Designing a helical minibinder against a Pasteurellaceae phage-related protein

The surface covered on this phage-related protein from Pasteurellaceae is a mix of strands and loops, with many hydrophobic side chains and some exposed backbone. The 66-residue binder started with one long helix across it and a second helix alongside. All structures and binding outcomes here are computed predictions, and none comes from an assay.

Target: MKELFNFKVQWGMQLDFKPKVDVIKFGDGYEQRRVESINSIPLSTTATIRYHKTRERNMIGSLDSFLMRHGGYKSFEWIPPGESKRILIVCSEWSKIDNGPYVEYSLQFRQVFN

Starting binder: SPLSPEERERLQMRAFSNMLRFSETSHRAQRAIRRGASGEEIRRLIARLRYLARRIDELMAKLKAN

The predicted pose of the binder on its target:
């Protein structure tokens, strides 16, 4: 049911991820008995895509359509570069910038679970 | 000397892969705590999170310096 994001991202993306291990501990065993919760930290990244306005016009149309039908709130599947497993992503915001012969997309990807 | 574009890309992919593993492991740890998993399992998951956090910090420092 989830669509697959089939657009090749340009690697060099901004990595916006600050891992933090916050452990709340209770109990009679030092570490074991005191652990009550840990925060799940979803991946957050900015993906960049560049398309030539003329030669890649069909890809621009396809990406625009994909982003619009997901509306900034619907999740989709993505296999990041160098990975083999699908992860679930919401693209909460995107921009599309005219850069001479190219259009450049900046996509705010946030991993979701479930 | 500065990183070549290819070296920078490889470090970025490696950093991203570690961030993915951190995110998945943190989710797994949260579920394990909720289901009352053994302290040994939880300790192993926390140790893995701490390792991944250090690795990510190291990779990001290299990318920042170059």
């Amino acid at each position: 049911m989830k669509e697959l994001f089939n657009f090749k991202v340009q690697w060099g993306m901004q990595l916006d991820f600050k891992p933090k291990v916050d452990v709340i501990k209770f109990g009679d065993g030092y570490e074991q008995r005191r652990v009550e919760s840990i925060n799940s930290i979803p991946l957050s990244t900015t993906a960049t895509i560049r398309y030539h306005k003329t030669r890649e016009r069909n890809m621009i149309g396809s990406l625009d359509s994909f982003l619009m039908r997901h509306g900034g709130y619907k999740s989709f599947e993505w296999i990041p570069p160098g990975e083999s497993k699908r992860i679930l992503i919401v693209c909460s915001e995107w921009s599309k910038i005219d850069n001479g012969p190219y259009v450049e997309y900046s996509l705010q990807f946030r991993q979701v679970f479930n | 000397s500065p990183l070549s574009p290819e070296e920078r890309e490889r470090l970025q992919m490696r950093a991203f892969s570690n961030m993915l593993r951190f995110s998945e492991t943190s989710h797994r740890a949260q579920r394990a705590i909720r289901r009352g998993a053994s302290g040994e399992e939880i300790r192993r998951l926390i140790a893995r999170l701490r390792y991944l956090a250090r690795r990510i910090d190291e990779l990001m420092a290299k990318l920042k310096a170059n």

Edits always refer to the binder. Each candidate was built on the current lead, initially the starting design, and compared with it.

1. For L20F+R21K+I56R, predicted binding deteriorated sharply. No reliable pose emerged. L20, on the first helix, had sat against target L43, E83 and I87, and I56, on the second, against target F17 and P19, while R21 had no consistent partner. A bulky ring at the first site or a charge at the second could have disrupted the packing.

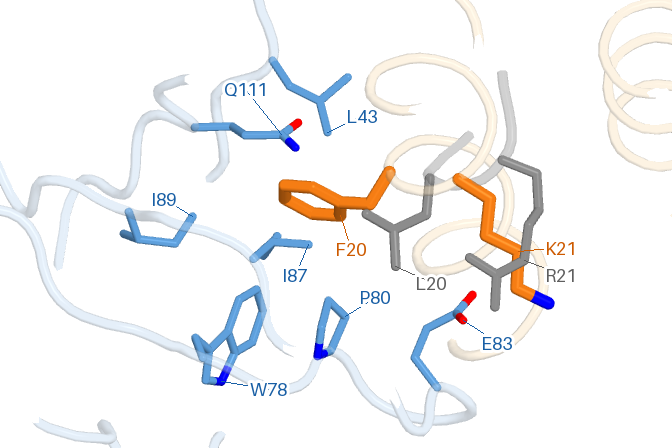
L20F and R21K near target L43, E83 and I87, with old side chains gray, new ones orange and target residues blue. The close-ups each come from a single predicted structure, whose polar contacts are dashed; the discussion ignores those that don't recur across predictions.

2. The M19F+L20Q+L49V variant looked like a much worse binder in the model. Its placement was uncertain. M19 had rested on target L15, F17 and L43, whereas L49 only grazed the target. Phenylalanine may have crowded position 19, or glutamine may have been too polar for the largely greasy site around binder L20.

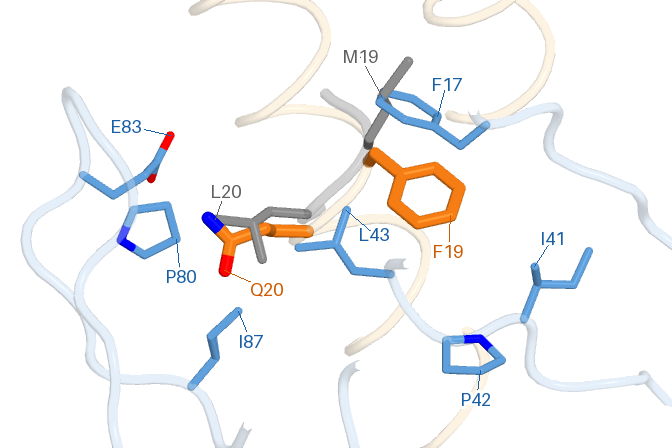
M19F and L20Q with target F17, L43, E83 and I87.

3. On F16I+Q30P, the computed call was worse. The complex could not be modelled with confidence. F16 had nestled among target W11, L15, L43, T45, W78 and P80, and Q30 had hydrogen-bonded to the backbone of target I38. Isoleucine could underfill that pocket, and proline both removes the amide and tends to break helices, so either might explain the loss.

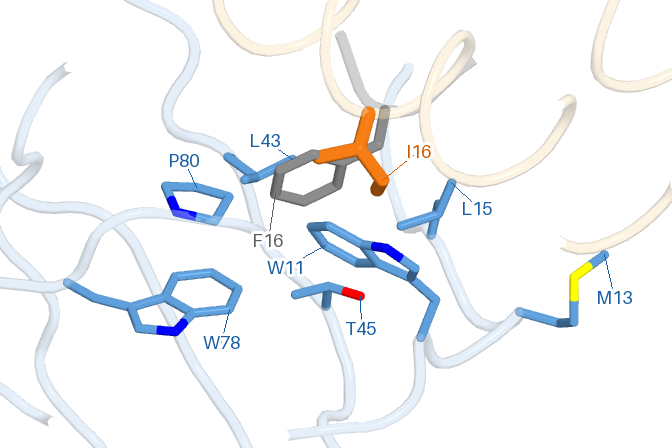
F16I among target W11, L15, L43, W78 and P80.

4. With F22Y+I33E+L49V in place, the binder was predicted to bind about the same. Y22 kept the contacts with target F17, P19 and I41 but lost V21. E33 retained only target I38 from the loop stretch that isoleucine had covered, and V49 had no steady contact. These positions seemed to allow some variation, and the lead stayed unchanged.

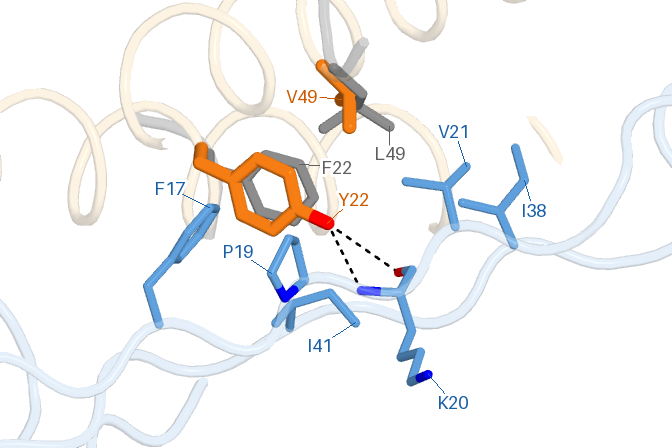
F22Y and L49V with target F17, P19, V21, I38 and I41.

5. For M13Q+A15L, the predicted result was a gain over the current lead. Q13 kept methionine's contact with target W11 and added hydrogen bonds to target E83 and the P81 backbone. Binder L15, like the alanine before it, only brushed target L15. The amide plausibly suited this polar loop edge, though the two edits were not separated. Both were carried forward.

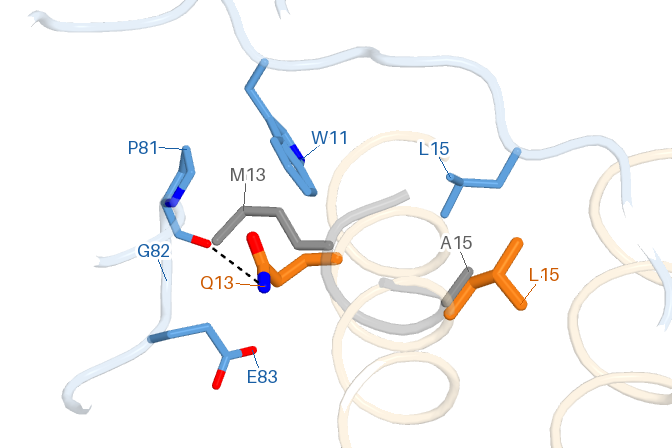
M13Q and A15L beside target W11, L15, P81 and E83.

6. With E9V+F16Y, modelled binding deteriorated badly. No dependable pose was found. E9 had leaned on target W11, and F16 had occupied the pocket lined by target L43, W78 and P80. Burying a tyrosine hydroxyl there could be costly, but valine, which favors helices less than glutamate does, may have contributed.

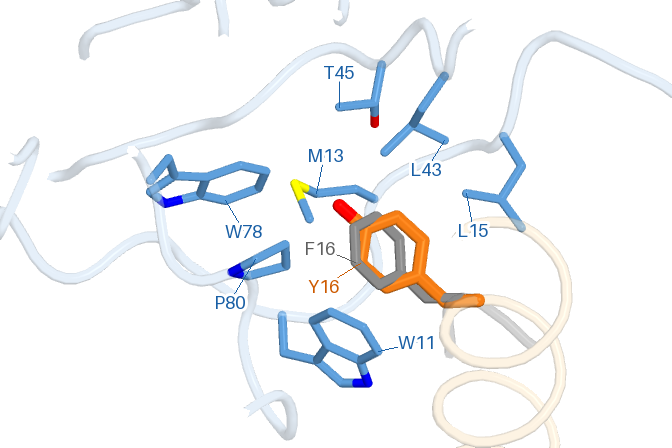
F16Y among target W11, M13, L43, W78 and P80.

7. The Q12Y+S17N variant looked like a worse binder by prediction. Q12 had only skimmed target W11 and G12, while Y12 reached target L15. Binder S17 had hydrogen-bonded to target E83, but N17 made only glancing contact with that loop. Losing a small, well-placed hydroxyl may have outweighed the added packing.

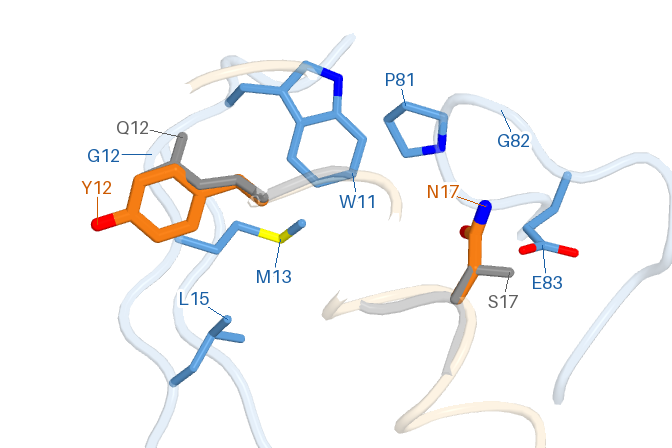
Q12Y and S17N near target W11, L15, P81 and E83.

8. For E9I+L20M+S26V, the predicted call was far worse. The binder had no convincing placement. Besides altering the contact with target W11 and the leucine against target L43 and I87, the edits removed the hydroxyl of S26, which had hydrogen-bonded to the target I41 backbone. Valine's side chain cannot make that bond, though the blame could not be assigned to one edit.

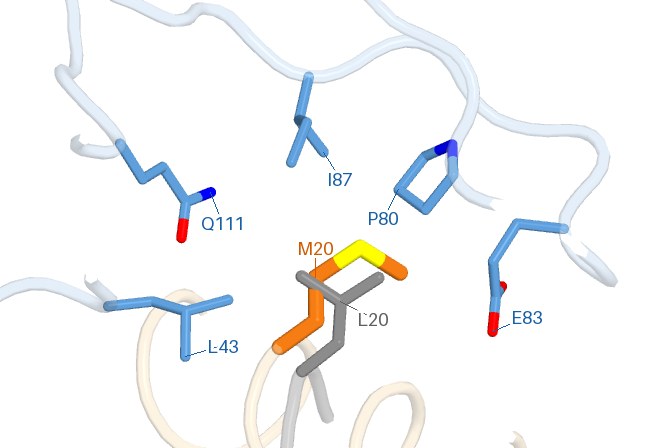
L20M with target L43, E83 and I87.

9. With M19V+Q30E+A53L in place, the binder was expected to bind better. V19 kept the contacts with target L15 and F17. E30 traded the hydrogen bond to the target I38 backbone for one to S40. On the second helix, L53 reached target F17 and P19, where alanine no longer made steady contact. Filling that hydrophobic gap was a plausible benefit, although unproven alone. All three edits joined the lead.

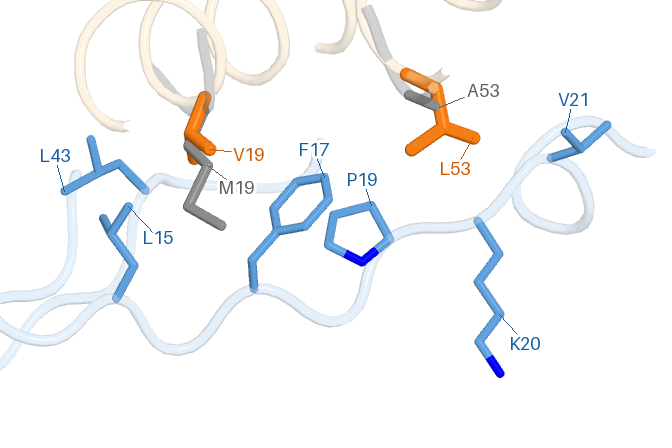
M19V and A53L against target L15, F17 and P19.

10. The computed result for E9F+Q12F+S23F was a large loss. No trustworthy pose remained. Positions 9 and 12 lay near target W11, while S23 had tucked against target P42 and L43, hydrogen-bonding to the backbone of I41 and L43. So close an approach probably left no room for a ring, although the other new phenylalanines could also have interfered.

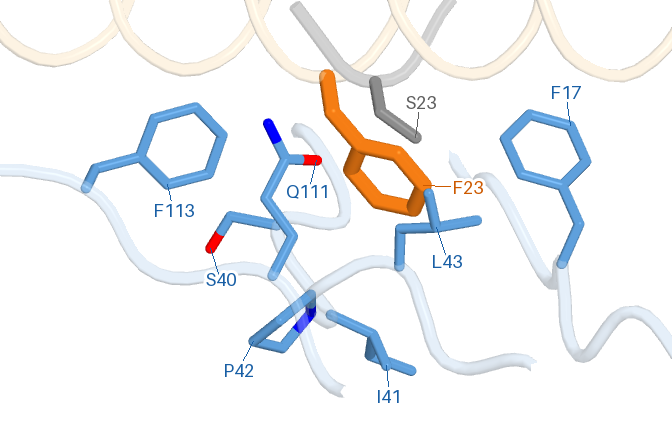
S23F beside target I41, P42 and L43.

11. For E9R+R14Q+I46V, predicted binding was essentially unchanged. R9 leaned on target W11 as glutamate had, suggesting that the sign of the charge mattered little. Position 14 had no regular partner either way, and V46 touched target I24 instead of V35 and I38. The edits were not kept.

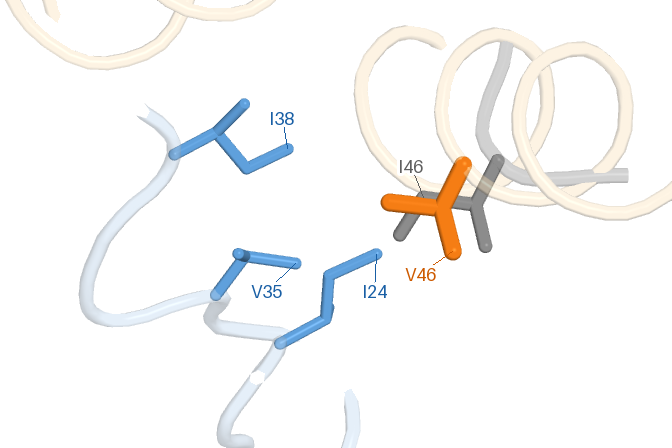
I46V with target I24, V35 and I38.

12. The L20S+E30N+R50E variant looked like a far worse binder in the prediction. S20 scarcely reached target L43 and lost leucine's contacts with E83 and I87. N30 bonded to the target I38 backbone instead of S40, and position 50 went from grazing the target to having no steady contact. The vacated hydrophobic site was a likely cause, consistent with the earlier losses involving binder L20.

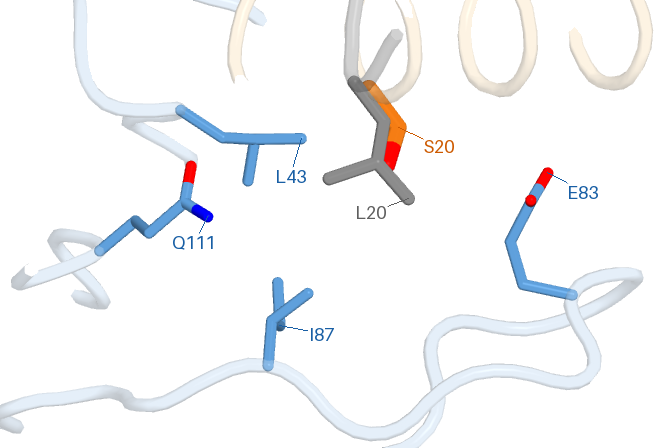
L20S facing target L43, E83 and I87.

13. On E24N, the computed call was better. This first-helix position gave up a salt bridge with target K85 and gained a hydrogen bond to target Q111. As the only edit, it earned the credit and entered the lead. A short neutral amide may fit better here, and exposed salt bridges often contribute little because water competes for both charges.

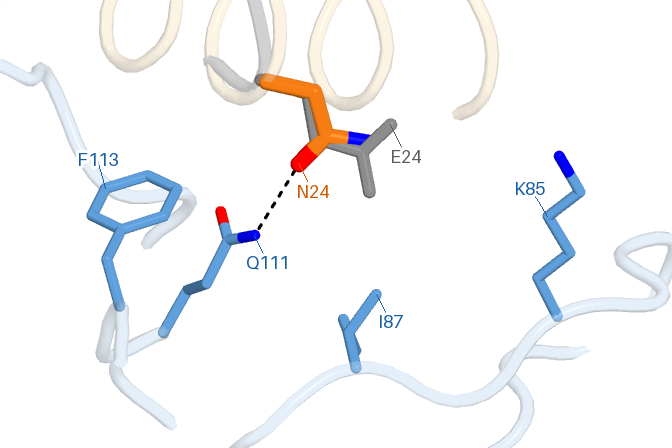
E24N with target K85 and Q111.

14. With I33K+R50N+I56T in place, the model pointed to better binding. R50 had lacked a stable partner, but N50 lay against target R34 and V35 and hydrogen-bonded to the V35 backbone. K33 kept target I38 while losing V35, which binder F22 and L49 now touched, and T56 retained target F17. Closer seating of the second helix may have helped, and the three edits were adopted together.

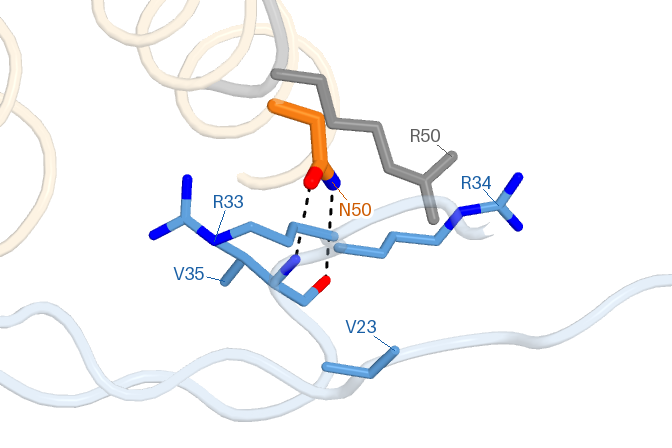
R50N beside target R33, R34 and V35.

15. For L49Y+M60R, the predicted result was a loss relative to the current lead. Position 49 moved from target V35 to V21 and I24, while R60 still touched target F17 as methionine had. Binder F22 also lost target P19 and V35. The larger tyrosine may have shifted the helices, though the added charge could have played a part.

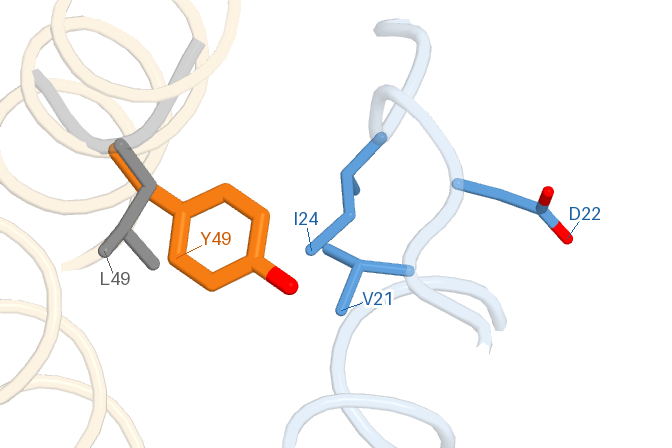
L49Y near target V21, D22 and I24, with the old binder laid onto the new pose.

16. With Q13L, modelled binding stayed about level. Leucine gave up the hydrogen bonds to target E83 and the P81 backbone, and packed against W11 and P81 instead. Hydrophobic contact apparently compensated, so those bonds were not essential. The lead kept Q13.

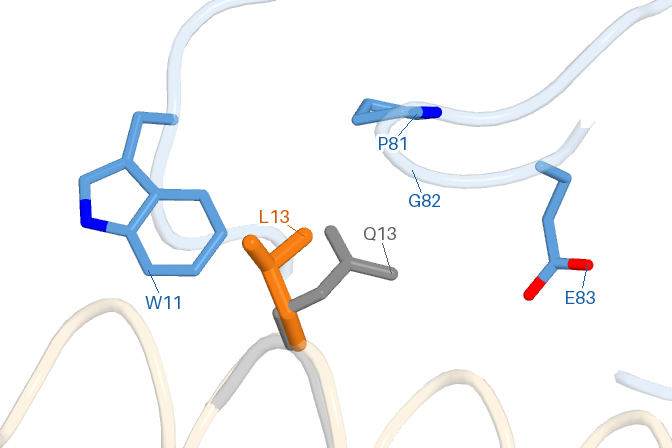
Q13L with target W11, P81 and E83.

The best design was candidate 14, carrying M13Q+A15L+M19V+E24N+Q30E+I33K+R50N+A53L+I56T. It was predicted to bind far better than the start, with a confidently modelled interface.

Final binder: SPLSPEERERLQQRLFSNVLRFSNTSHRAERAKRRGASGEEIRRLIARLNYLLRRTDELMAKLKAN

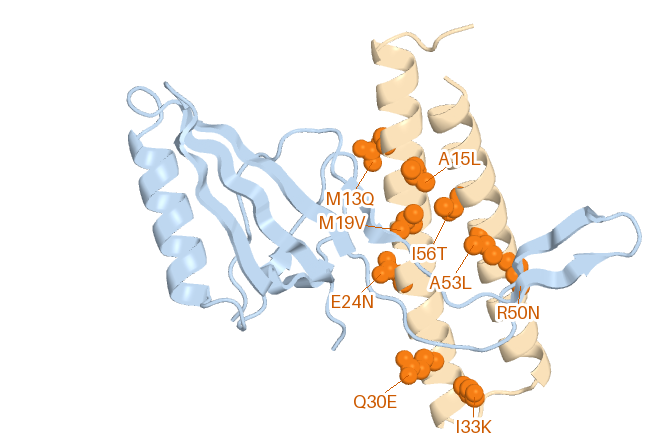
The final complex, with the target pale blue, the binder pale orange and side chains that differ from the start as orange spheres.

The predictions favored a hydrophobic center on the first helix: F16 in the pocket around target W78 and P80, L20 against target L43 and I87, V19 on target L15 and F17, and an aromatic ring at 22 near target F17 and I41. Around it they favored small polar side chains, with S23 and S26 bonding to the target's loop backbone, S17 to target E83 and N24 to target Q111. Position 13 accepted glutamine or leucine. On the second helix, the preferred combination placed L49 and N50 at target V35, and L53 against target F17 and V21.

The predictions argued against replacing binder F16, L20 or the bonding serines, putting proline at 30, or adding a large ring at 49. Those cautions all came from combined edits, and only the preference for asparagine over glutamate at 24 was shown as an isolated gain.